A helical surface that mixes acidic, neutral polar and aliphatic side chains poses a chemical problem: a binder must cover the nonpolar groups while compensating the polar ones for the water it displaces. The site studied here, on a DUF2524 domain-containing protein from Bacillales, was of this kind, and the binder was a nanobody (VHH). All structures and outcomes described were computed, and none came from an experiment.

Target sequence: MEDCLEQCESVLSIAKEQYKEASQQEHYNNSEFVQSQLLLESAYNDLEKLNHYANEEQKEQLQRMKIQLHQMRHDMISLRH

Starting nanobody: QVQLQESGGGLVQAGGSLRLSCAASGGTSRIFDMAWFRQAPGKAREFAAGIILRIDRTDYEDSVKGRFTISRDNAKNTMYLQMNSLKPEDTAVYYCAATRKVLLELRRILEAADYWGKGTQVTVSS

Here is the predicted structure of the unmutated complex.
Amino acid sequence: MEDCLEQCESVLSIAKEQYKEASQQEHYNNSEFVQSQLLLESAYNDLEKLNHYANEEQKEQLQRMKIQLHQMRHDMISLRH
Amino acid sequence: QVQLQESGGGLVQAGGSLRLSCAASGGTSRIFDMAWFRQAPGKAREFAAGIILRIDRTDYEDSVKGRFTISRDNAKNTMYLQMNSLKPEDTAVYYCAATRKVLLELRRILEAADYWGKGTQVTVSS
């Protein structure tokens, strides 16, 4: 549980950086942008798998992280390049 | 704690092949990226090959592309480096490295690695 959430935070951090660089045209790398999108999708799928084994408190933690990953994915898709 | 153990090094004639293994133990679910680095005598440690485990994306140093192939066995928590068409220039100590951080540029594992193995010697005779 904790290891998965820690990895999701790292993926989210990388995606935020790629979003910032792309939106500001600073150090933009299309390959890295796409890789961060793939990482977001993979991280979301891991959270879905954990939901089957989570207690009520853990489900709240998972849901909060899922919302952040969804929002980041939506923001990146909406950023047209 | 995560421990990395390299094996598979040895002496081989030029043109030969070796397969290195990096076995990970001790909480391997925390590992996100892994890489092989090598250090020839009197030289700086340099990137050879790496992988982003979650998305199975690999990268290679130009001098080894087409000759080296990284692979893994998730059930054994082991990463492999298949080295073909070996040259005397490939002689070095090969190190396995791993990080808990996501790094899109795998060469940066040199500075950011959380775990290193002790290394395995590869010697390629002419």

Residues were numbered sequentially along each chain, not by an antibody convention. In the starting model, CDR1 lay against target Asp3, Gln7, Val11 and Leu39, CDR2 reached Gln7 and the stretch from Gln35 to Asp46, and CDR3 ran from Glu6 to Gln18 and Glu32. Every mutation was made in the nanobody and judged against the parent sequence, the best design up to that point.

## Round 1: Arg57Ser

Arg57Ser in CDR2 gave stronger predicted binding and entered the parent sequence. The arginine had only grazed target Gln35, whereas serine formed a hydrogen bond to it. A short hydroxyl side chain probably met this nearby amide more easily than a long, flexible one, although binder Arg54 stopped packing against target Ser42.

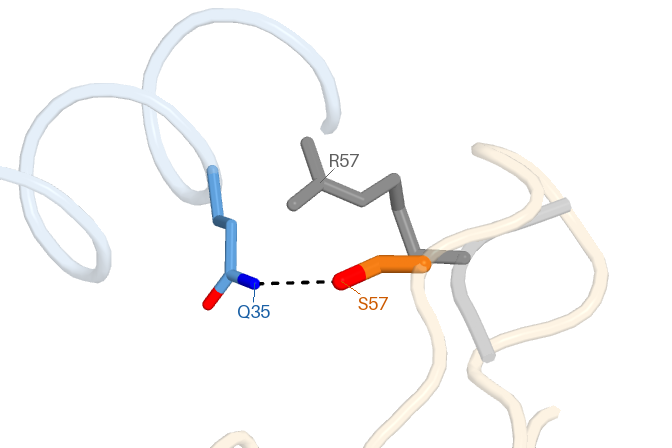
Arg57Ser beside target Gln35, with the old side chain in gray, the new one in orange and target residues in blue. Here and below, any dashes link polar atoms that lie close in one sampled model; only those that persist from model to model count as bonds in the text.

## Round 2: Ile55Tyr

With Ile55Tyr in CDR2, predicted binding was far weaker, and the parent was kept. Isoleucine had rested against target Gln35, Leu38 and Leu39, a good match between its aliphatic side chain and the two leucines. The variant could not be placed reliably on the target, so crowding by the larger ring was only a possible explanation.

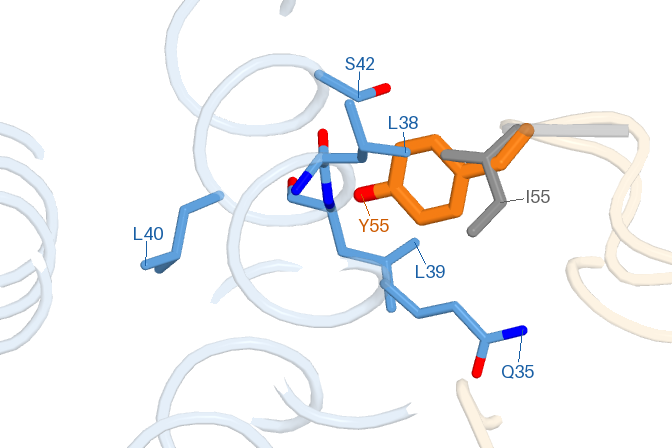
Ile55Tyr laid onto the parent's pose, with target Gln35, Leu38, Leu39 and Ser42.

## Round 3: Glu105Lys

The CDR3 mutation Glu105Lys was predicted to bind better and was carried forward. Glutamate had placed a negative charge close to target Glu32. Lysine packed against that residue and formed a salt bridge with it, so the gain likely came from exchanging repulsion for attraction. Binder Arg54 also recovered its packing against target Ser42.

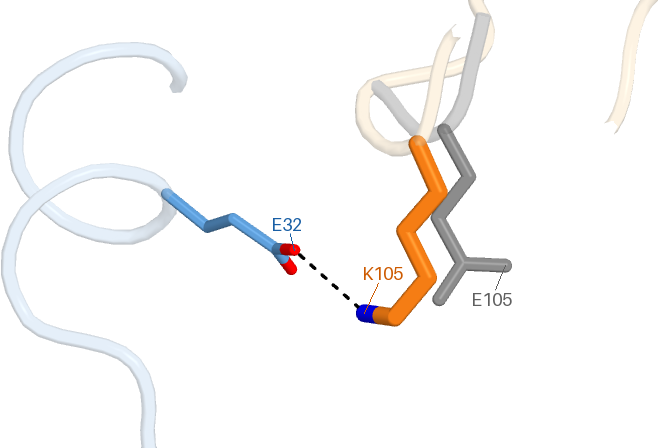
Glu105Lys beside target Glu32.

## Round 4: Arg30Asn

Arg30Asn in CDR1 weakened predicted binding and was discarded. Arginine had packed against target Asp3 and formed a salt bridge with it. Asparagine kept the packing, hydrogen-bonded to Asp3 and added a backbone hydrogen bond with target Gln7, but these neutral interactions apparently did not make up for the positive charge.

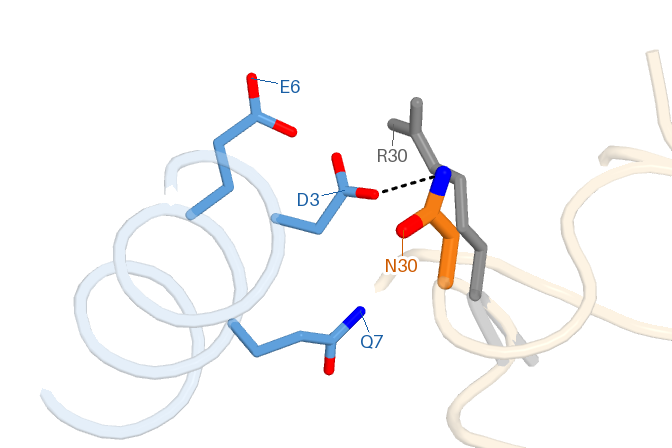
Arg30Asn near target Asp3, Glu6 and Gln7.

## Round 5: Ser57Trp and Leu104Phe

Ser57Trp in CDR2 and Leu104Phe in CDR3 together made predicted binding much weaker, and neither was retained. Tryptophan preserved the hydrogen bond to target Gln35 and packed against Gln35 and Leu38. Phenylalanine kept the leucine's contacts with target Ile14, Gln18 and Glu32, adding packing and a backbone hydrogen bond at Gln35.

Elsewhere, binder Val102 shifted its packing from target Ile14 to Gln7, binder Ile55 lost target Gln35, and binder Arg54 no longer packed against target Ser42. The added bulk may have displaced these neighbors, but the loss could not be assigned to either mutation.

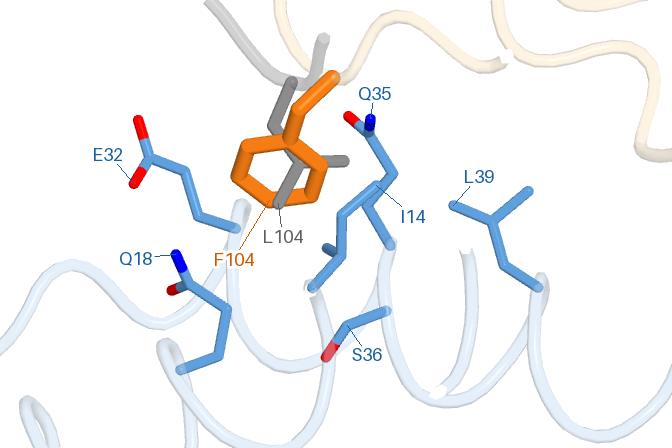
Leu104Phe among target Ile14, Gln18, Glu32 and Gln35.

## Round 6: Leu104Ile

Leu104Ile left predicted binding essentially unchanged, so the parent kept leucine. Both isomers packed against target Ile14, Gln18 and Glu32. The site seemed to accept an aliphatic side chain of this size regardless of where it branched.

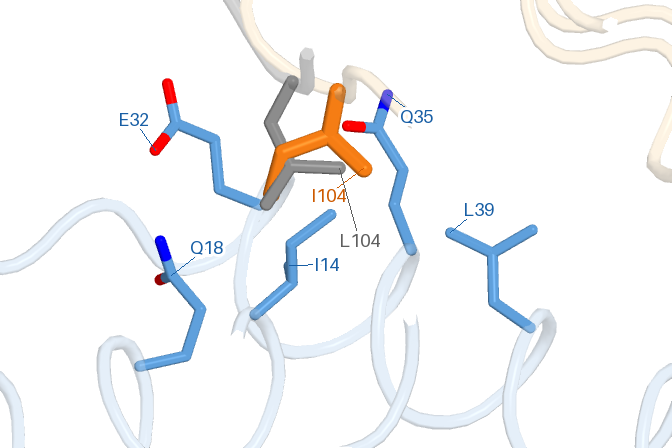
Leu104Ile among target Ile14, Gln18 and Glu32.

## Round 7: Arg108Ser

The Arg108Ser variant was predicted to bind about as well as the parent and was not adopted. Neither residue at this CDR3 position touched the target consistently. Packing of binder Arg54 against target Ser42 and of binder Lys105 against target Glu32 disappeared without evident cost.

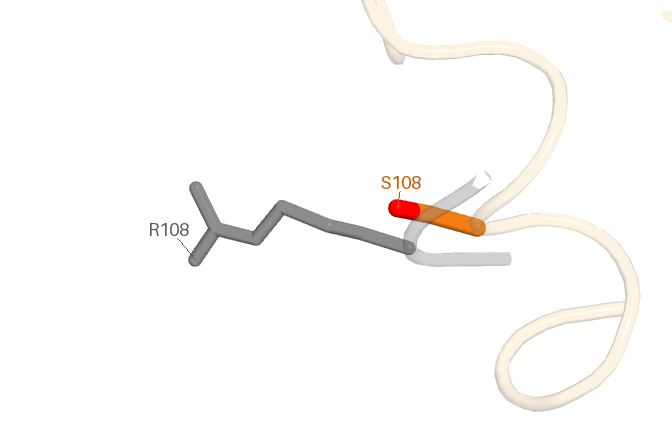
Arg108Ser, with no target residue close enough to be drawn.

## Round 8: Arg30Asn and Leu104His

Combining Arg30Asn with Leu104His gave far weaker predicted binding, and the parent stood. No dependable complex was modelled. The pair removed the arginine that bridged to target Asp3 and put a polar ring where leucine had met target Ile14, Gln18 and Glu32. Arg30Asn alone had cost less, suggesting that histidine added to the damage, although it was not tested separately.

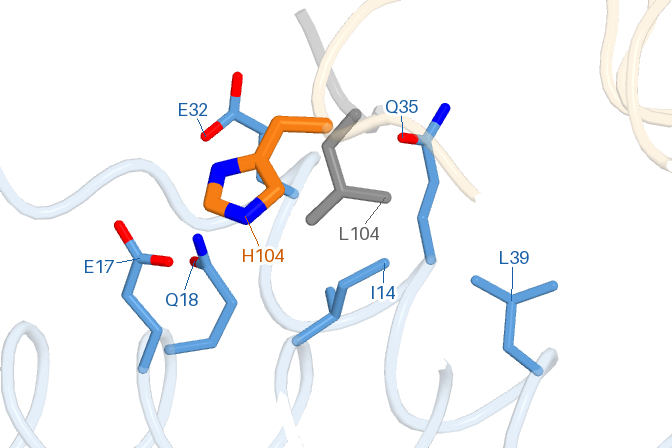
Leu104His near target Ile14, Gln18 and Glu32.

## Round 9: Phe32His

Predicted binding was about the same after Phe32His in CDR1, and the parent was unchanged. Phenylalanine had packed against target Gln7 and Val11, while histidine reached only Gln7. The nonpolar contact with Val11 therefore appeared to contribute little.

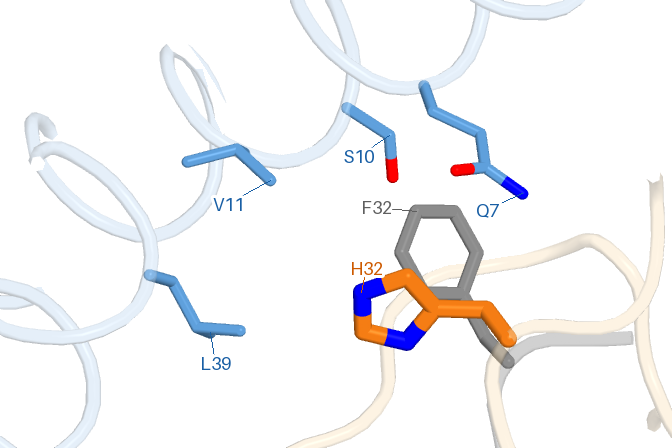
Phe32His near target Gln7 and Val11.

## Round 10: Ile31Tyr and Phe32Ala

Ile31Tyr and Phe32Ala, both in CDR1, strengthened predicted binding and passed into the parent sequence. Ile31 had made no lasting contact, whereas Tyr31 formed a backbone hydrogen bond with target Gln7. Alanine gave up the phenylalanine's packing against target Gln7 and Val11 and only brushed Gln7, and binder Arg30 ceased to pack against target Asp3. The loop may have settled more favorably around Gln7, but this round could not divide the credit between the mutations.

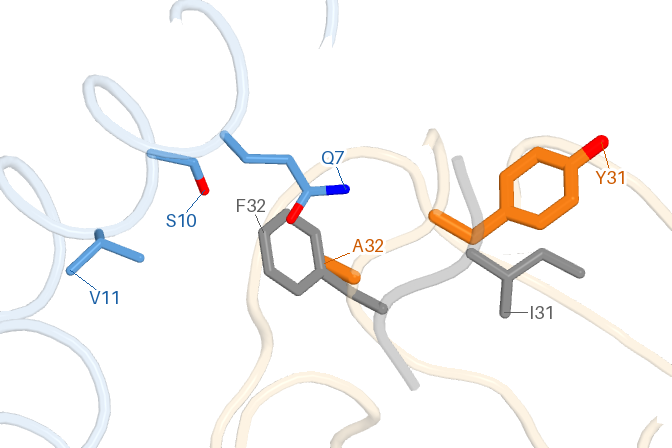
Ile31Tyr and Phe32Ala near target Gln7, Ser10 and Val11.

## Round 11: Arg30His and Ala32Asn

The variant carrying Arg30His and Ala32Asn was predicted to bind worse and was set aside. Before and after, position 30 made only glancing contact with target Asp3 and Gln7, as did position 32 with Gln7. However, binder Ser29 and Tyr31 lost their backbone hydrogen bonds with Gln7, and binder Arg54 lost its bond to the backbone of target Ser42. Either mutation, or both, may have acted indirectly by shifting CDR1.

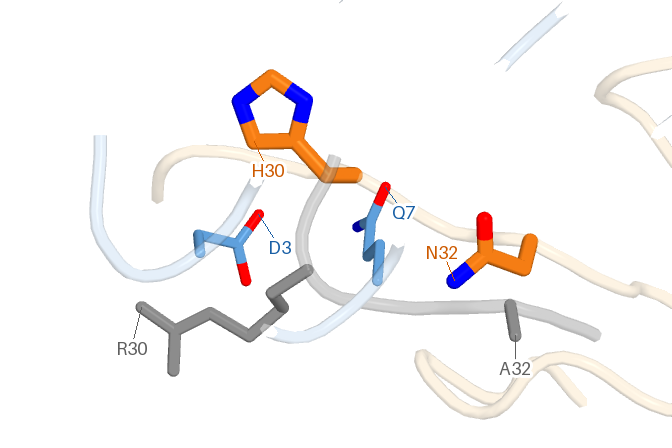
Arg30His and Ala32Asn near target Asp3 and Gln7.

## Round 12: Arg54His

Predicted binding became weaker with Arg54His in CDR2, so arginine stayed. It had hydrogen-bonded to target Gln7 and to both the side chain and backbone of Ser42, packed against Leu39, Ser42 and Ala43, and formed a salt bridge with Asp46. Histidine, shorter and mostly uncharged, kept only the bond to Gln7, which probably accounted for the loss. Backbone hydrogen bonds with Gln7 also moved from binder Ser29 and Tyr31 to Arg30 and Arg100.

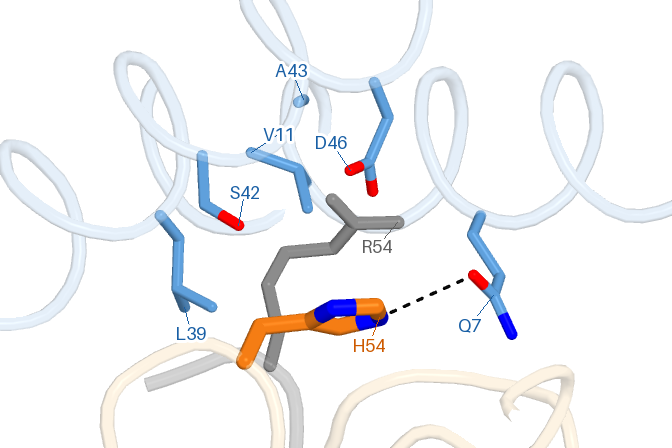
Arg54His among target Gln7, Leu39, Ser42, Ala43 and Asp46.

## Round 13: Arg100Ile

Arg100Ile in CDR3 was predicted to bind worse than the parent and was dropped. By this stage the arginine formed salt bridges with both target Asp3 and Glu6. Isoleucine made only marginal contact with target Gln7, and the backbone hydrogen bond with Gln7 passed from binder Tyr31 to Arg30. Removing the acidic pair's counter-charge was the likeliest cause.

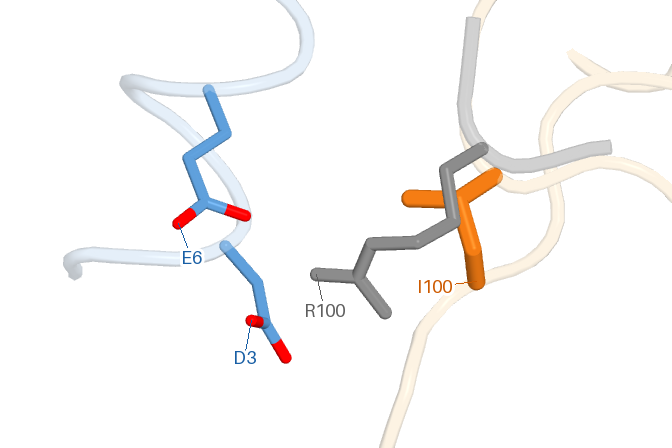
Arg100Ile near target Asp3 and Glu6.

## Round 14: Arg54Glu

For Arg54Glu, predicted binding was far weaker, and the parent remained. The modelling found no credible placement on the target. Glutamate could not donate the arginine's hydrogen bonds to target Gln7 and Ser42, and in the parent's pose it would have brought a negative charge toward Asp46. Repulsion plausibly compounded the loss of contacts.

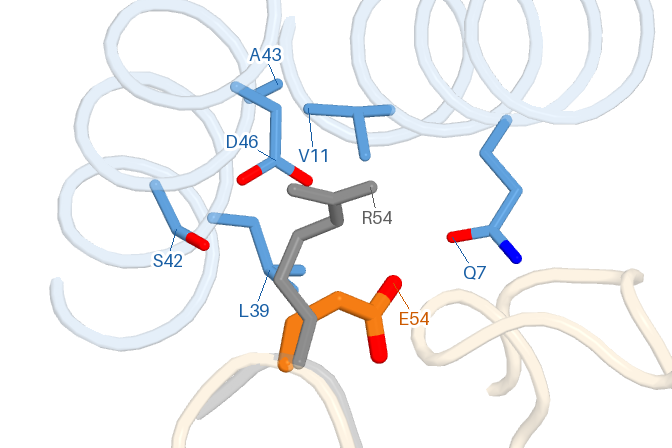
Arg54Glu laid onto the parent's pose, with target Gln7, Leu39, Ser42 and Asp46.

## Round 15: Arg54Gln

Arg54Gln gave weaker predicted binding and was not kept. Of the arginine's contacts, glutamine retained only packing against target Leu39 and a backbone hydrogen bond with Ser42. Binder Arg30 took over the salt bridge with target Asp46, while binder Ser29 and Tyr31 lost their backbone bonds with target Gln7. Together with the histidine and glutamate variants, this suggested that position 54 benefited from arginine's combination of reach, charge and hydrogen-bond donors.

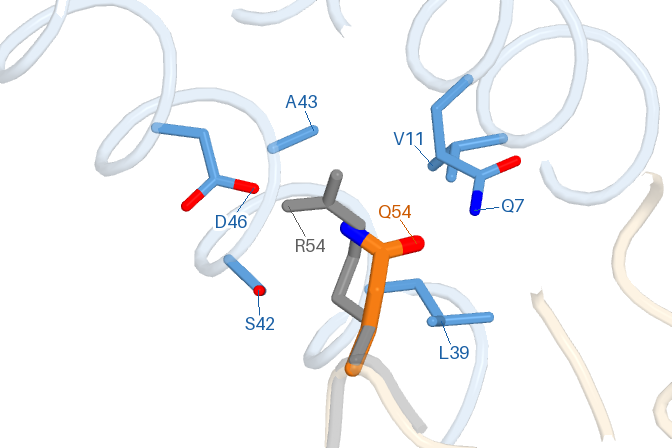
Arg54Gln among target Gln7, Leu39, Ser42 and Asp46.

## Round 16: Ile55Tyr

Ile55Tyr, now made in the updated parent, was predicted to bind much worse and was rejected. Isoleucine had still packed against target Gln35, Leu38 and Leu39, and tyrosine again yielded no trustworthy complex. The same result in two backgrounds pointed to a local mismatch, perhaps of size or shape.

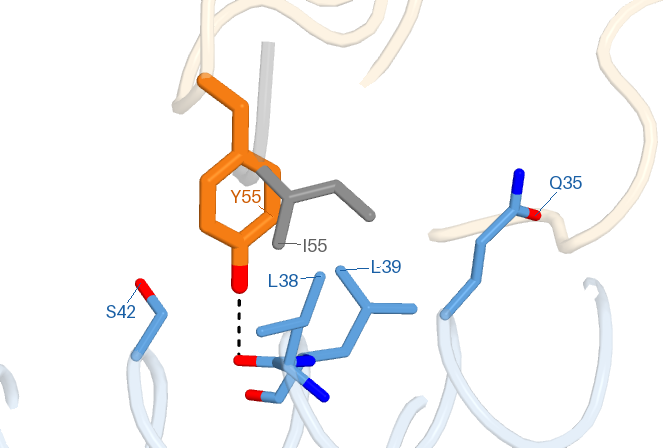
Ile55Tyr laid onto the parent's pose, with target Gln35, Leu38, Leu39 and Ser42.

## Round 17: Tyr31Ile and Leu103Thr

Reverting Tyr31Ile in CDR1 alongside Leu103Thr in CDR3 weakened predicted binding, and the parent was retained. Isoleucine lost the backbone hydrogen bond with target Gln7 and scarcely reached that residue. Leu103 had made no persistent contact, and threonine only skimmed target Ile14, while binder Leu104 gained packing against target Gln35. The result was consistent with a useful role for Tyr31, but the accompanying mutation prevented a firm attribution.

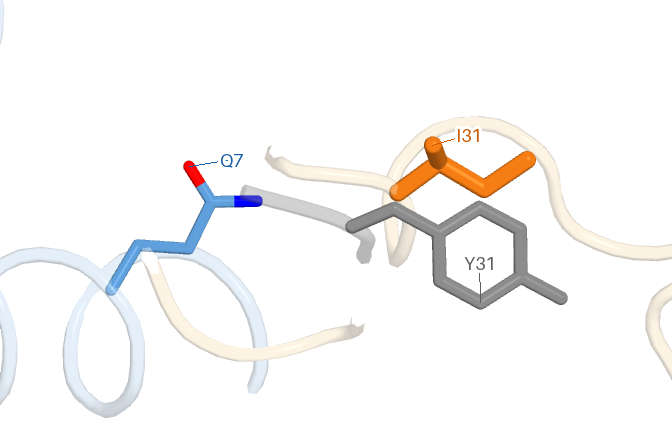
Tyr31Ile beside target Gln7.

## The resulting design

The best design was that of round 10, carrying Ile31Tyr, Phe32Ala, Arg57Ser and Glu105Lys. It was predicted to bind far better than the starting nanobody, although confidence in its modelled interface was only moderate.

Final nanobody: QVQLQESGGGLVQAGGSLRLSCAASGGTSRYADMAWFRQAPGKAREFAAGIILRIDSTDYEDSVKGRFTISRDNAKNTMYLQMNSLKPEDTAVYYCAATRKVLLKLRRILEAADYWGKGTQVTVSS

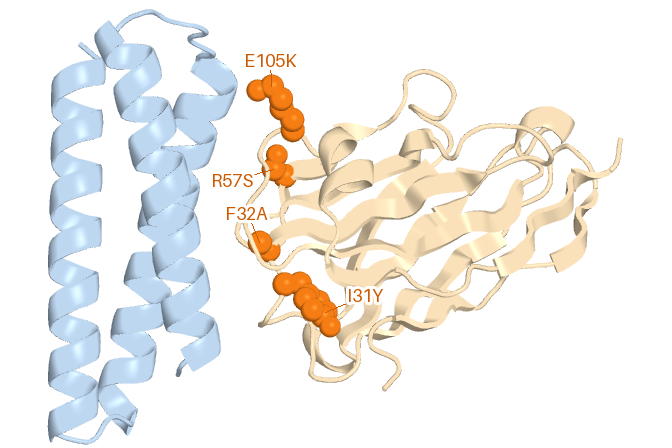
The whole final complex, with the target in pale blue, the binder in pale orange and the side chains that differ from the start as orange spheres.

The predictions favored positive charge opposite the target's acidic residues: binder Arg54 at Asp46, Arg100 at Asp3 and Glu6, and Lys105 at Glu32. Arg30 was also best left in place, despite its slight final contact. At the nonpolar patches they favored aliphatic side chains, with binder Ile55 against target Leu38 and Leu39, and leucine or isoleucine at 104 against target Ile14. Binder Val102, never varied, packed against target Ile14 and Leu39 and made a backbone hydrogen bond with Ser10.

Around the target's glutamines, the models favored a small hydrogen-bonding residue, Ser57, at Gln35, and a CDR1 containing Tyr31 and Ala32, in which Ser29 and Tyr31 made backbone hydrogen bonds with Gln7. They argued against glutamate at binder position 54 or 105, neutral replacements for the arginines at 30, 54 and 100, and tyrosine at 55. Aromatic rings at 57 and 104 also warranted caution, although they were tested only alongside other mutations.